Student: A tryptophan on a helix stands out in this target site, with a strand running nearby. The protein is a large polyvalent protein associated domain-containing protein from Eubacteriales, possibly just one domain of it.

The target sequence is: MSDIEEILAALTPKWFDRATVYTGSEGEFRYRFRREKETVSAAVYTRLCYEKAEDVEEREFPRDEQGVESLRQWVAERYQSFLSSNKG

The starting nanobody is: QVQLQESGGGLVQAGGSLRLSCAASGNISNLIFMGWYRQAPGKEREFVAGILRRMLLFADSVKGRFTISRDNAKNTVYLQMNSLKPEDTAVYYCAAEDQYTKIEYWGQGTQVTVSS

Predicted structure:
Amino acid sequence: MSDIEEILAALTPKWFDRATVYTGSEGEFRYRFRREKETVSAAVYTRLCYEKAEDVEEREFPRDEQGVESLRQWVAERYQSFLSSNKG
Amino acid sequence: QVQLQESGGGLVQAGGSLRLSCAASGNISNLIFMGWYRQAPGKEREFVAGILRRMLLFADSVKGRFTISRDNAKNTVYLQMNSLKPEDTAVYYCAAEDQYTKIEYWGQGTQVTVSS
Repeated sequence: MSDIEEILAALTPKWFDRATVYTGSEGEFRYRFRREKETVSAAVYTRLCYEKAEDVEEREFPRDEQGVESLRQWVAERYQSFLSSNKG
Repeated sequence: QVQLQESGGGLVQAGGSLRLSCAASGNISNLIFMGWYRQAPGKEREFVAGILRRMLLFADSVKGRFTISRDNAKNTVYLQMNSLKPEDTAVYYCAAEDQYTKIEYWGQGTQVTVSS
């Protein structure tokens, strides 16, 4: 099981109480979460940092169990798409 | 059971740096999260920084000034605190979470005092 799979499995609405911004990567696949009062934004990108990347895809989810499940599914789907695009 | 031992606290002038360490021992193979909280006198304990596997987490108040790393061989997490401000004065606590039981473990705390 890759680190990103274990990380995604750990995410719950309560888990996001810890911080406002969360950043991580799996190889060149990069991701960032930003917790707001009632939502969580998820961004995925490659190369560079979030502020400078030109390929950022970003989506906002409700900060509840269904929203966090959708966030997990969306990030997992983007990761699989990234892997398919980068297989040599 | 998991034991957490903090070290590295002390007195430092504003603008200075300190490095905190948190060594974990005991049944540590299932820890998924390790990190730091702090509590200033008269205030609620607040999150500072942490590591979930390789995902890094920082409170807004310390982002850009603090960094966090882990030495897996020593089962130790380090909090590097740079550009310290008097507002960073607090007792700093190490915390960890077991992936399966969800039990939270806490250290006894180490004092950080930043003078102007």

Tutor: That tryptophan is target W15; we number both chains sequentially, without an antibody scheme. Every structure and binding outcome here comes from prediction, with nothing measured.

Student: What does F33L do in the binder's CDR1?

Tutor: It is expected to hurt. The phenylalanine rests against target R18, whereas the leucine candidate cannot be placed reliably. A flat ring may suit that arginine better. The starting design stays.

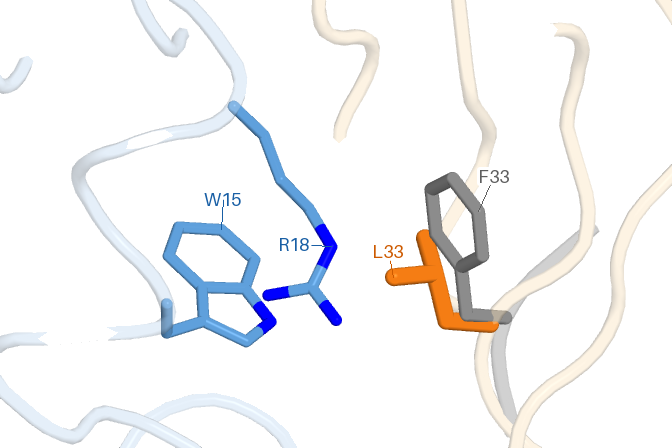
F33L near target W15 and R18, with the old side chain gray, the new one orange and target residues blue. Only one of the repeated predictions is pictured each time, with dashes for its possible hydrogen bonds; the discussion ignores those that don't recur across predictions.

Student: And F33W?

Tutor: The prediction is essentially unchanged. Tryptophan also lies against target R18, consistent with either ring serving here, while binder D60 leaves target T20. We keep phenylalanine.

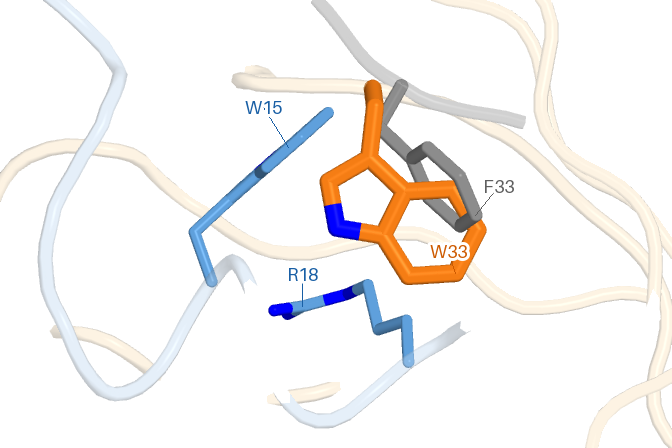
F33W beside target W15 and R18.

Student: What about L57M, in CDR2?

Tutor: That is a large predicted gain, making it the best design so far. Leucine touches target W15, R18 and Y22; methionine keeps only the two aromatics. Its flexible, unbranched chain may fit them more comfortably, though the contacts alone don't explain the gain.

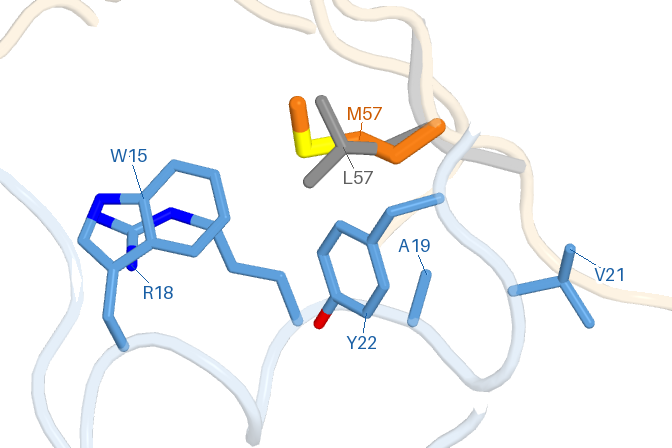
L57M among target W15, R18, A19 and Y22.

Student: With M57 in place, how does M55I fare?

Tutor: It is expected to help, and becomes the best design so far. Methionine reaches target I7, W15, Y22, G24, Y31 and F33. Isoleucine touches just I7, Y22 and, newly, L11. Elsewhere, binder I32 and L52 meet target A10, and binder Y37 hydrogen-bonds to target R18. A compact hydrophobic side chain may let the surrounding interface settle better.

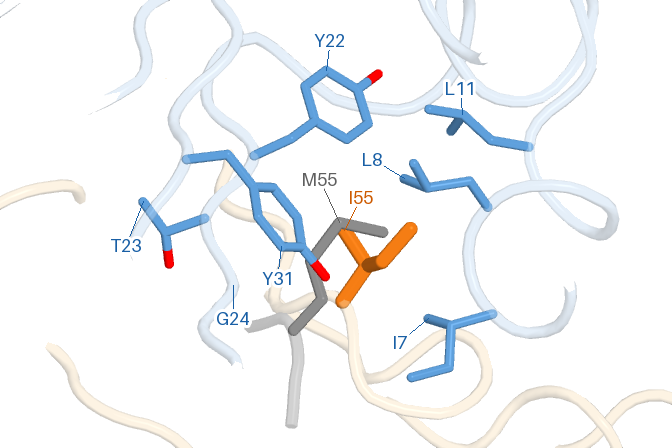
M55I with target I7, L11, Y22 and Y31.

Student: Suppose that position takes histidine, I55H?

Tutor: A large predicted loss follows. Isoleucine sits among target I7, L11 and Y22, but histidine yields no dependable binding arrangement. A polar ring probably suits those greasy neighbors poorly. I55 stays.

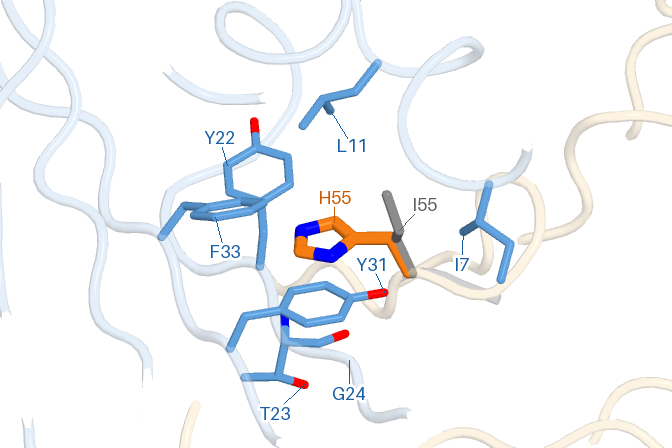
I55H, laid onto the earlier design's pose, near target I7, L11 and Y22.

Student: What happens with R54P, also in CDR2?

Tutor: It is expected to hurt badly. Arginine touches target I7 and forms a salt bridge with target E26; proline retains only the I7 contact. Losing the charge pair could be responsible, as could proline's constraint on the loop backbone. We keep R54.

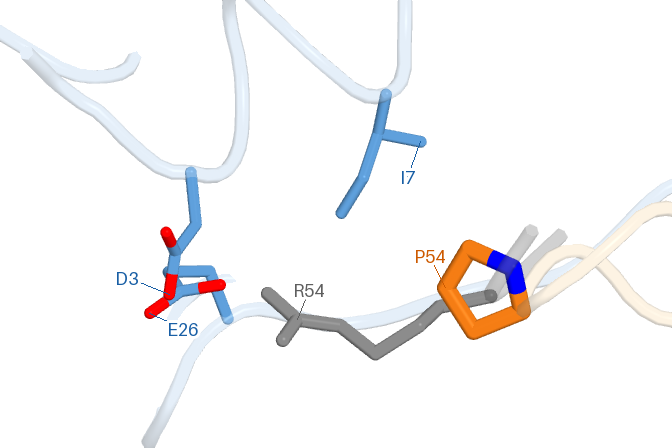
R54P alongside target D3, I7 and E26.

Student: How about I55D?

Tutor: The predicted loss is large, so isoleucine remains. Its contacts with target I7, L11 and Y22 give way to an uncertain pose. Burying a charge is costly, and aspartate and histidine together suggest that this position needs a nonpolar side chain.

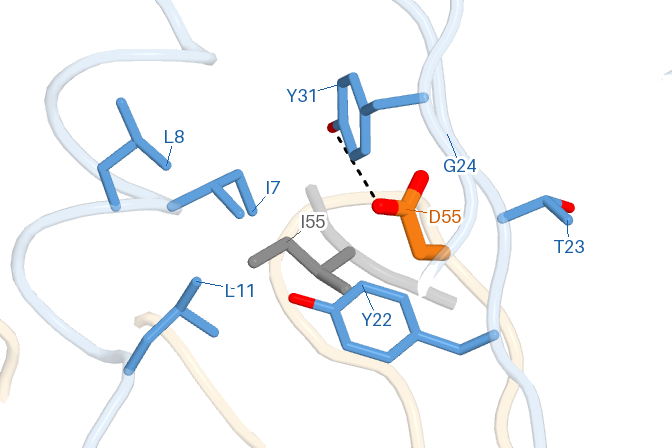
I55D amid target I7, L11, Y22 and Y31.

Student: What does F58W do at the end of CDR2?

Tutor: It leaves the prediction about level, and isn't carried forward. Both residues make backbone hydrogen bonds with target T20 and V21. Tryptophan adds a side-chain contact with V21, but the backbone pairing, which either can provide, seems to matter more.

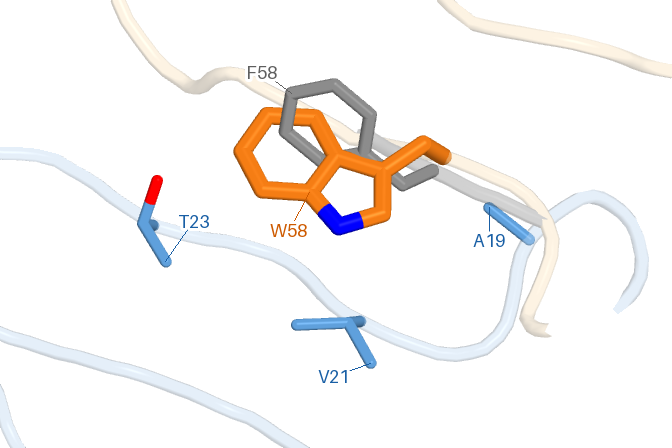
F58W next to target A19, V21 and T23.

Student: And L52Q, earlier in that loop?

Tutor: This substitution is expected to hurt considerably. Leucine nestles against target A10, L11 and W15, while glutamine only grazes W15 and R18. Its polar amide is probably a poor match for that hydrophobic helix face. L52 stays.

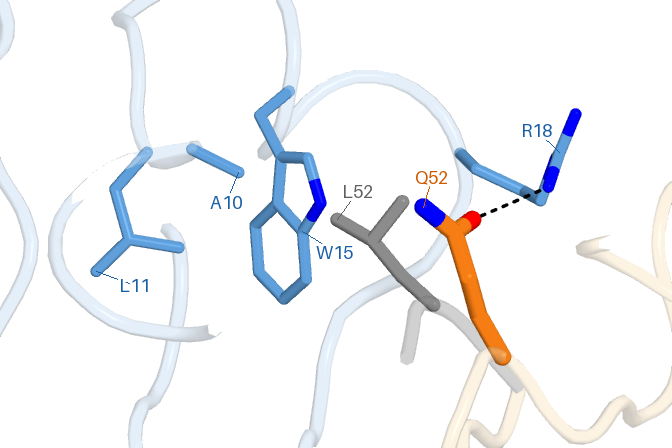
L52Q with target A10, L11, W15 and R18.

Student: What comes of M57F?

Tutor: A predicted gain, giving a new best design so far. Phenylalanine keeps methionine's contacts with target W15 and Y22 and adds R18 and A19, plausibly filling the space more completely. Binder I55 also reaches target Y31, and target T20 trades its backbone hydrogen bond with binder F58 for a bond with binder D60.

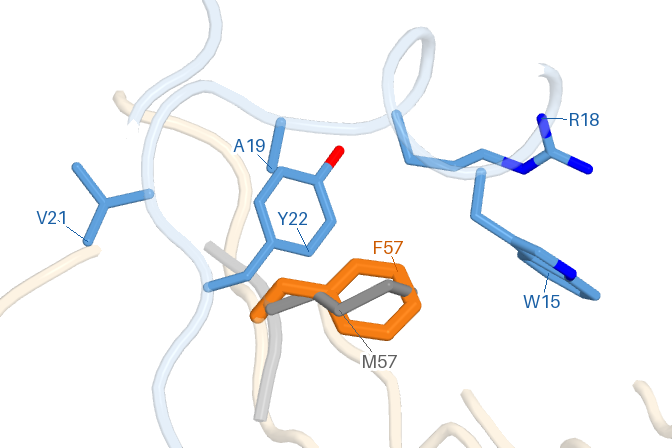
M57F among target W15, R18, A19 and Y22.

Student: On that design, what does R53V do in CDR2?

Tutor: The predicted effect is negligible. Arginine and valine both touch target I7. The salt bridge R53 makes with target E6 in the starting design is already absent, so its charge may matter little here. We retain R53.

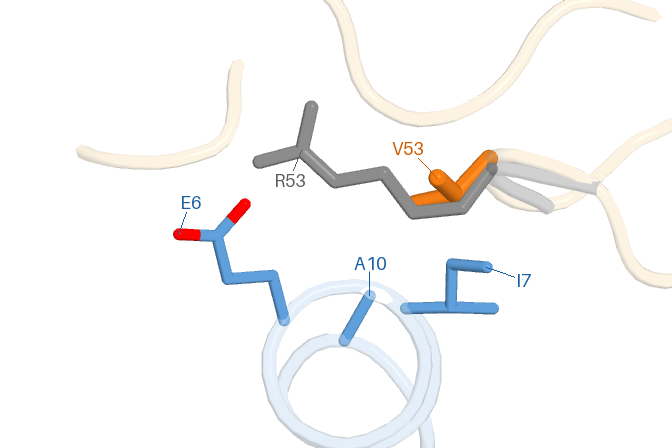
R53V near target E6, I7 and A10.

Student: How does I32Y fare in CDR1?

Tutor: It is expected neither to help nor to hurt appreciably. Tyrosine preserves isoleucine's contact with target A10 and also reaches W15. The position appears to accept a bigger residue without rewarding it, and I32 stays.

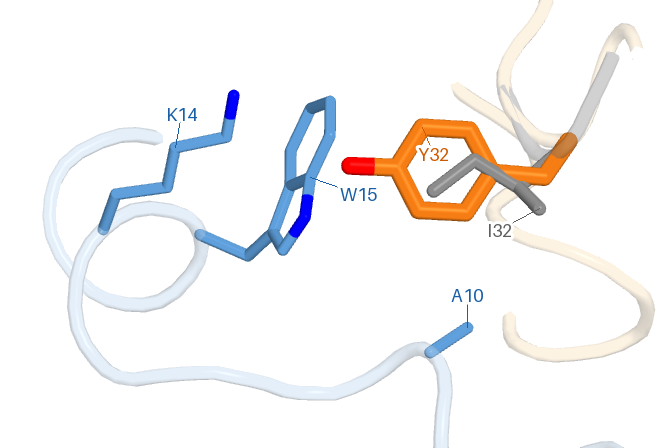
I32Y beside target A10, K14 and W15.

Student: What about L56E, between binder I55 and F57?

Tutor: The prediction hardly moves. Both leucine and glutamate hydrogen-bond to target T23 backbone to backbone, which probably explains why even a charge is tolerated. Leucine is kept.

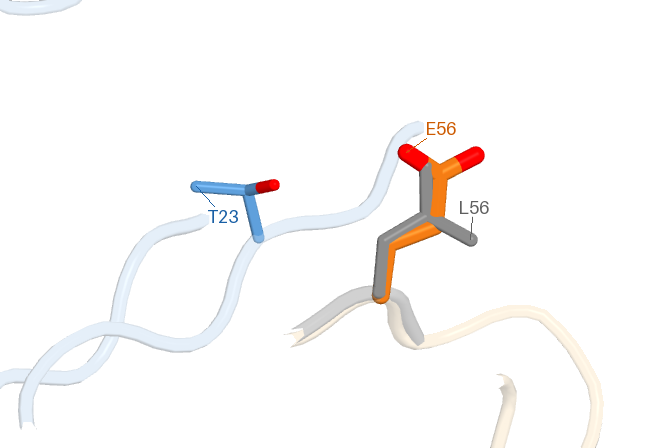
L56E next to target T23.

Student: And L52M?

Tutor: That brings a large predicted loss. Methionine touches the same target residues as leucine, A10, L11 and W15, so those contacts don't explain it. Elsewhere, binder Y37 loses its hydrogen bond to target R18, and binder E97 its salt bridge with target K14. Perhaps the different shape shifts the interface. We keep leucine.

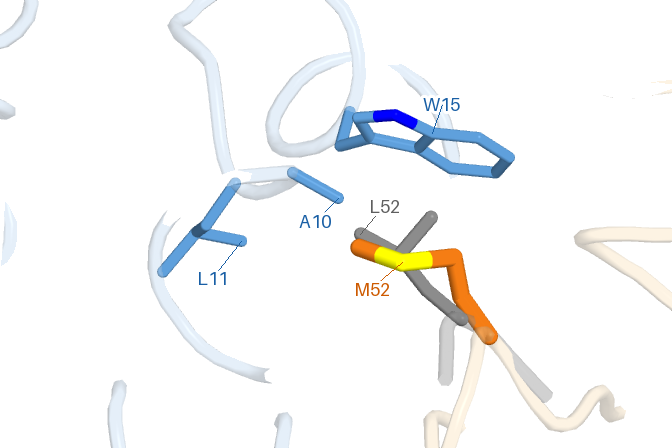
L52M against target A10, L11 and W15.

Student: What does F57Y do?

Tutor: It is expected to hurt substantially, so F57 stays. Tyrosine holds on to target R18, A19 and Y22 but loses W15, while binder L52 comes away from target L11. The added hydroxyl may be hard to accommodate, displacing the ring.

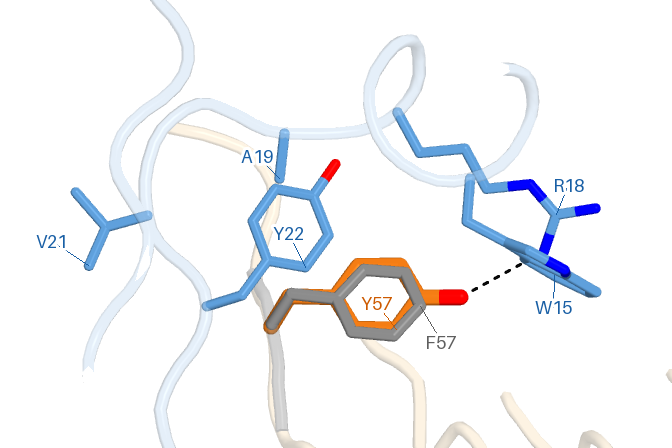
F57Y with target W15, R18, A19 and Y22.

Student: How about L52G?

Tutor: The result is a heavy predicted loss. Glycine has no side chain to cover target A10, L11 and W15, and no trustworthy pose emerges. Taken with glutamine and methionine, this suggests that leucine's shape matters as well as its hydrophobicity. It remains in place.

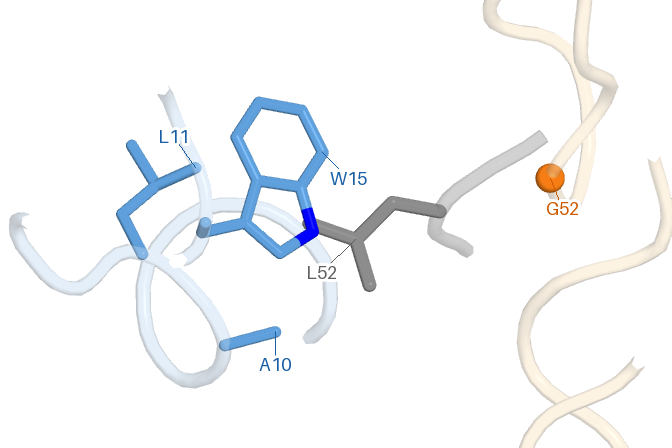
L52G near target A10, L11 and W15.

Student: And F57I?

Tutor: This candidate is expected to hurt greatly, and is set aside. Isoleucine touches target W15 and Y22 but gives up R18 and A19, and binder I55 loses target L11. Methionine does well with those same two contacts, so the trouble may be isoleucine's branching close to the backbone.

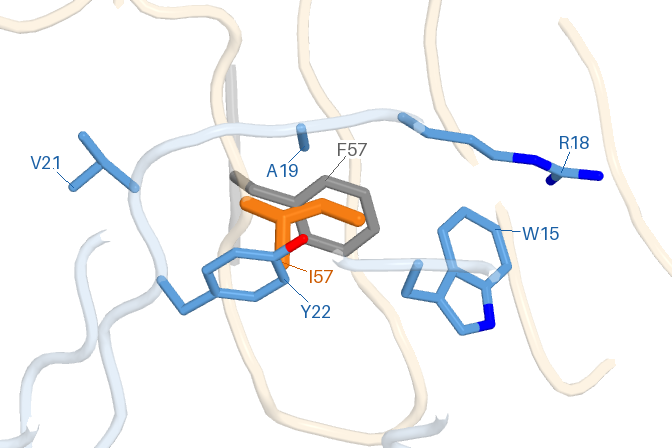
F57I among target W15, R18, A19 and Y22.

Student: Which design is best overall?

Tutor: The one from M57F, which differs from the start by M55I and L57F. It represents a large predicted gain, with a confidently modelled interface.

Its sequence is: QVQLQESGGGLVQAGGSLRLSCAASGNISNLIFMGWYRQAPGKEREFVAGILRRILFFADSVKGRFTISRDNAKNTVYLQMNSLKPEDTAVYYCAAEDQYTKIEYWGQGTQVTVSS

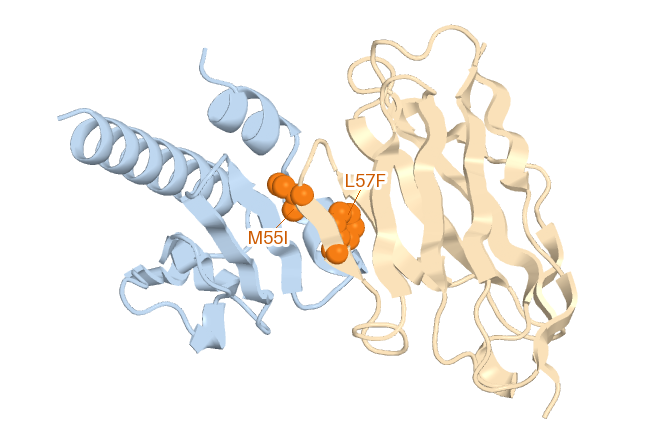
The whole final complex, with the target pale blue, the binder pale orange and side chains that differ from the start as orange spheres.

Student: So what does this target want from a binder?

Tutor: The predictions favor a closely fitted hydrophobic core from CDR2: binder L52 against target A10, L11 and W15; binder I55 against target I7, L11, Y22 and Y31; and binder F57 against target W15, R18, A19 and Y22. Around it, they favor an aromatic ring at binder position 33 and arginine at 54, paired with target E26. Binder Y37, D60 and E97 add polar contacts, though no substitution tests them.

Binder positions 32, 53, 56 and 58 each tolerate the alternative tried. The predictions argue against polar or charged residues in the core, glycine at 52, proline at 54 and leucine at 33. Even hydrophobic replacements need the appropriate shape, so avoid methionine at 52 and isoleucine at 57.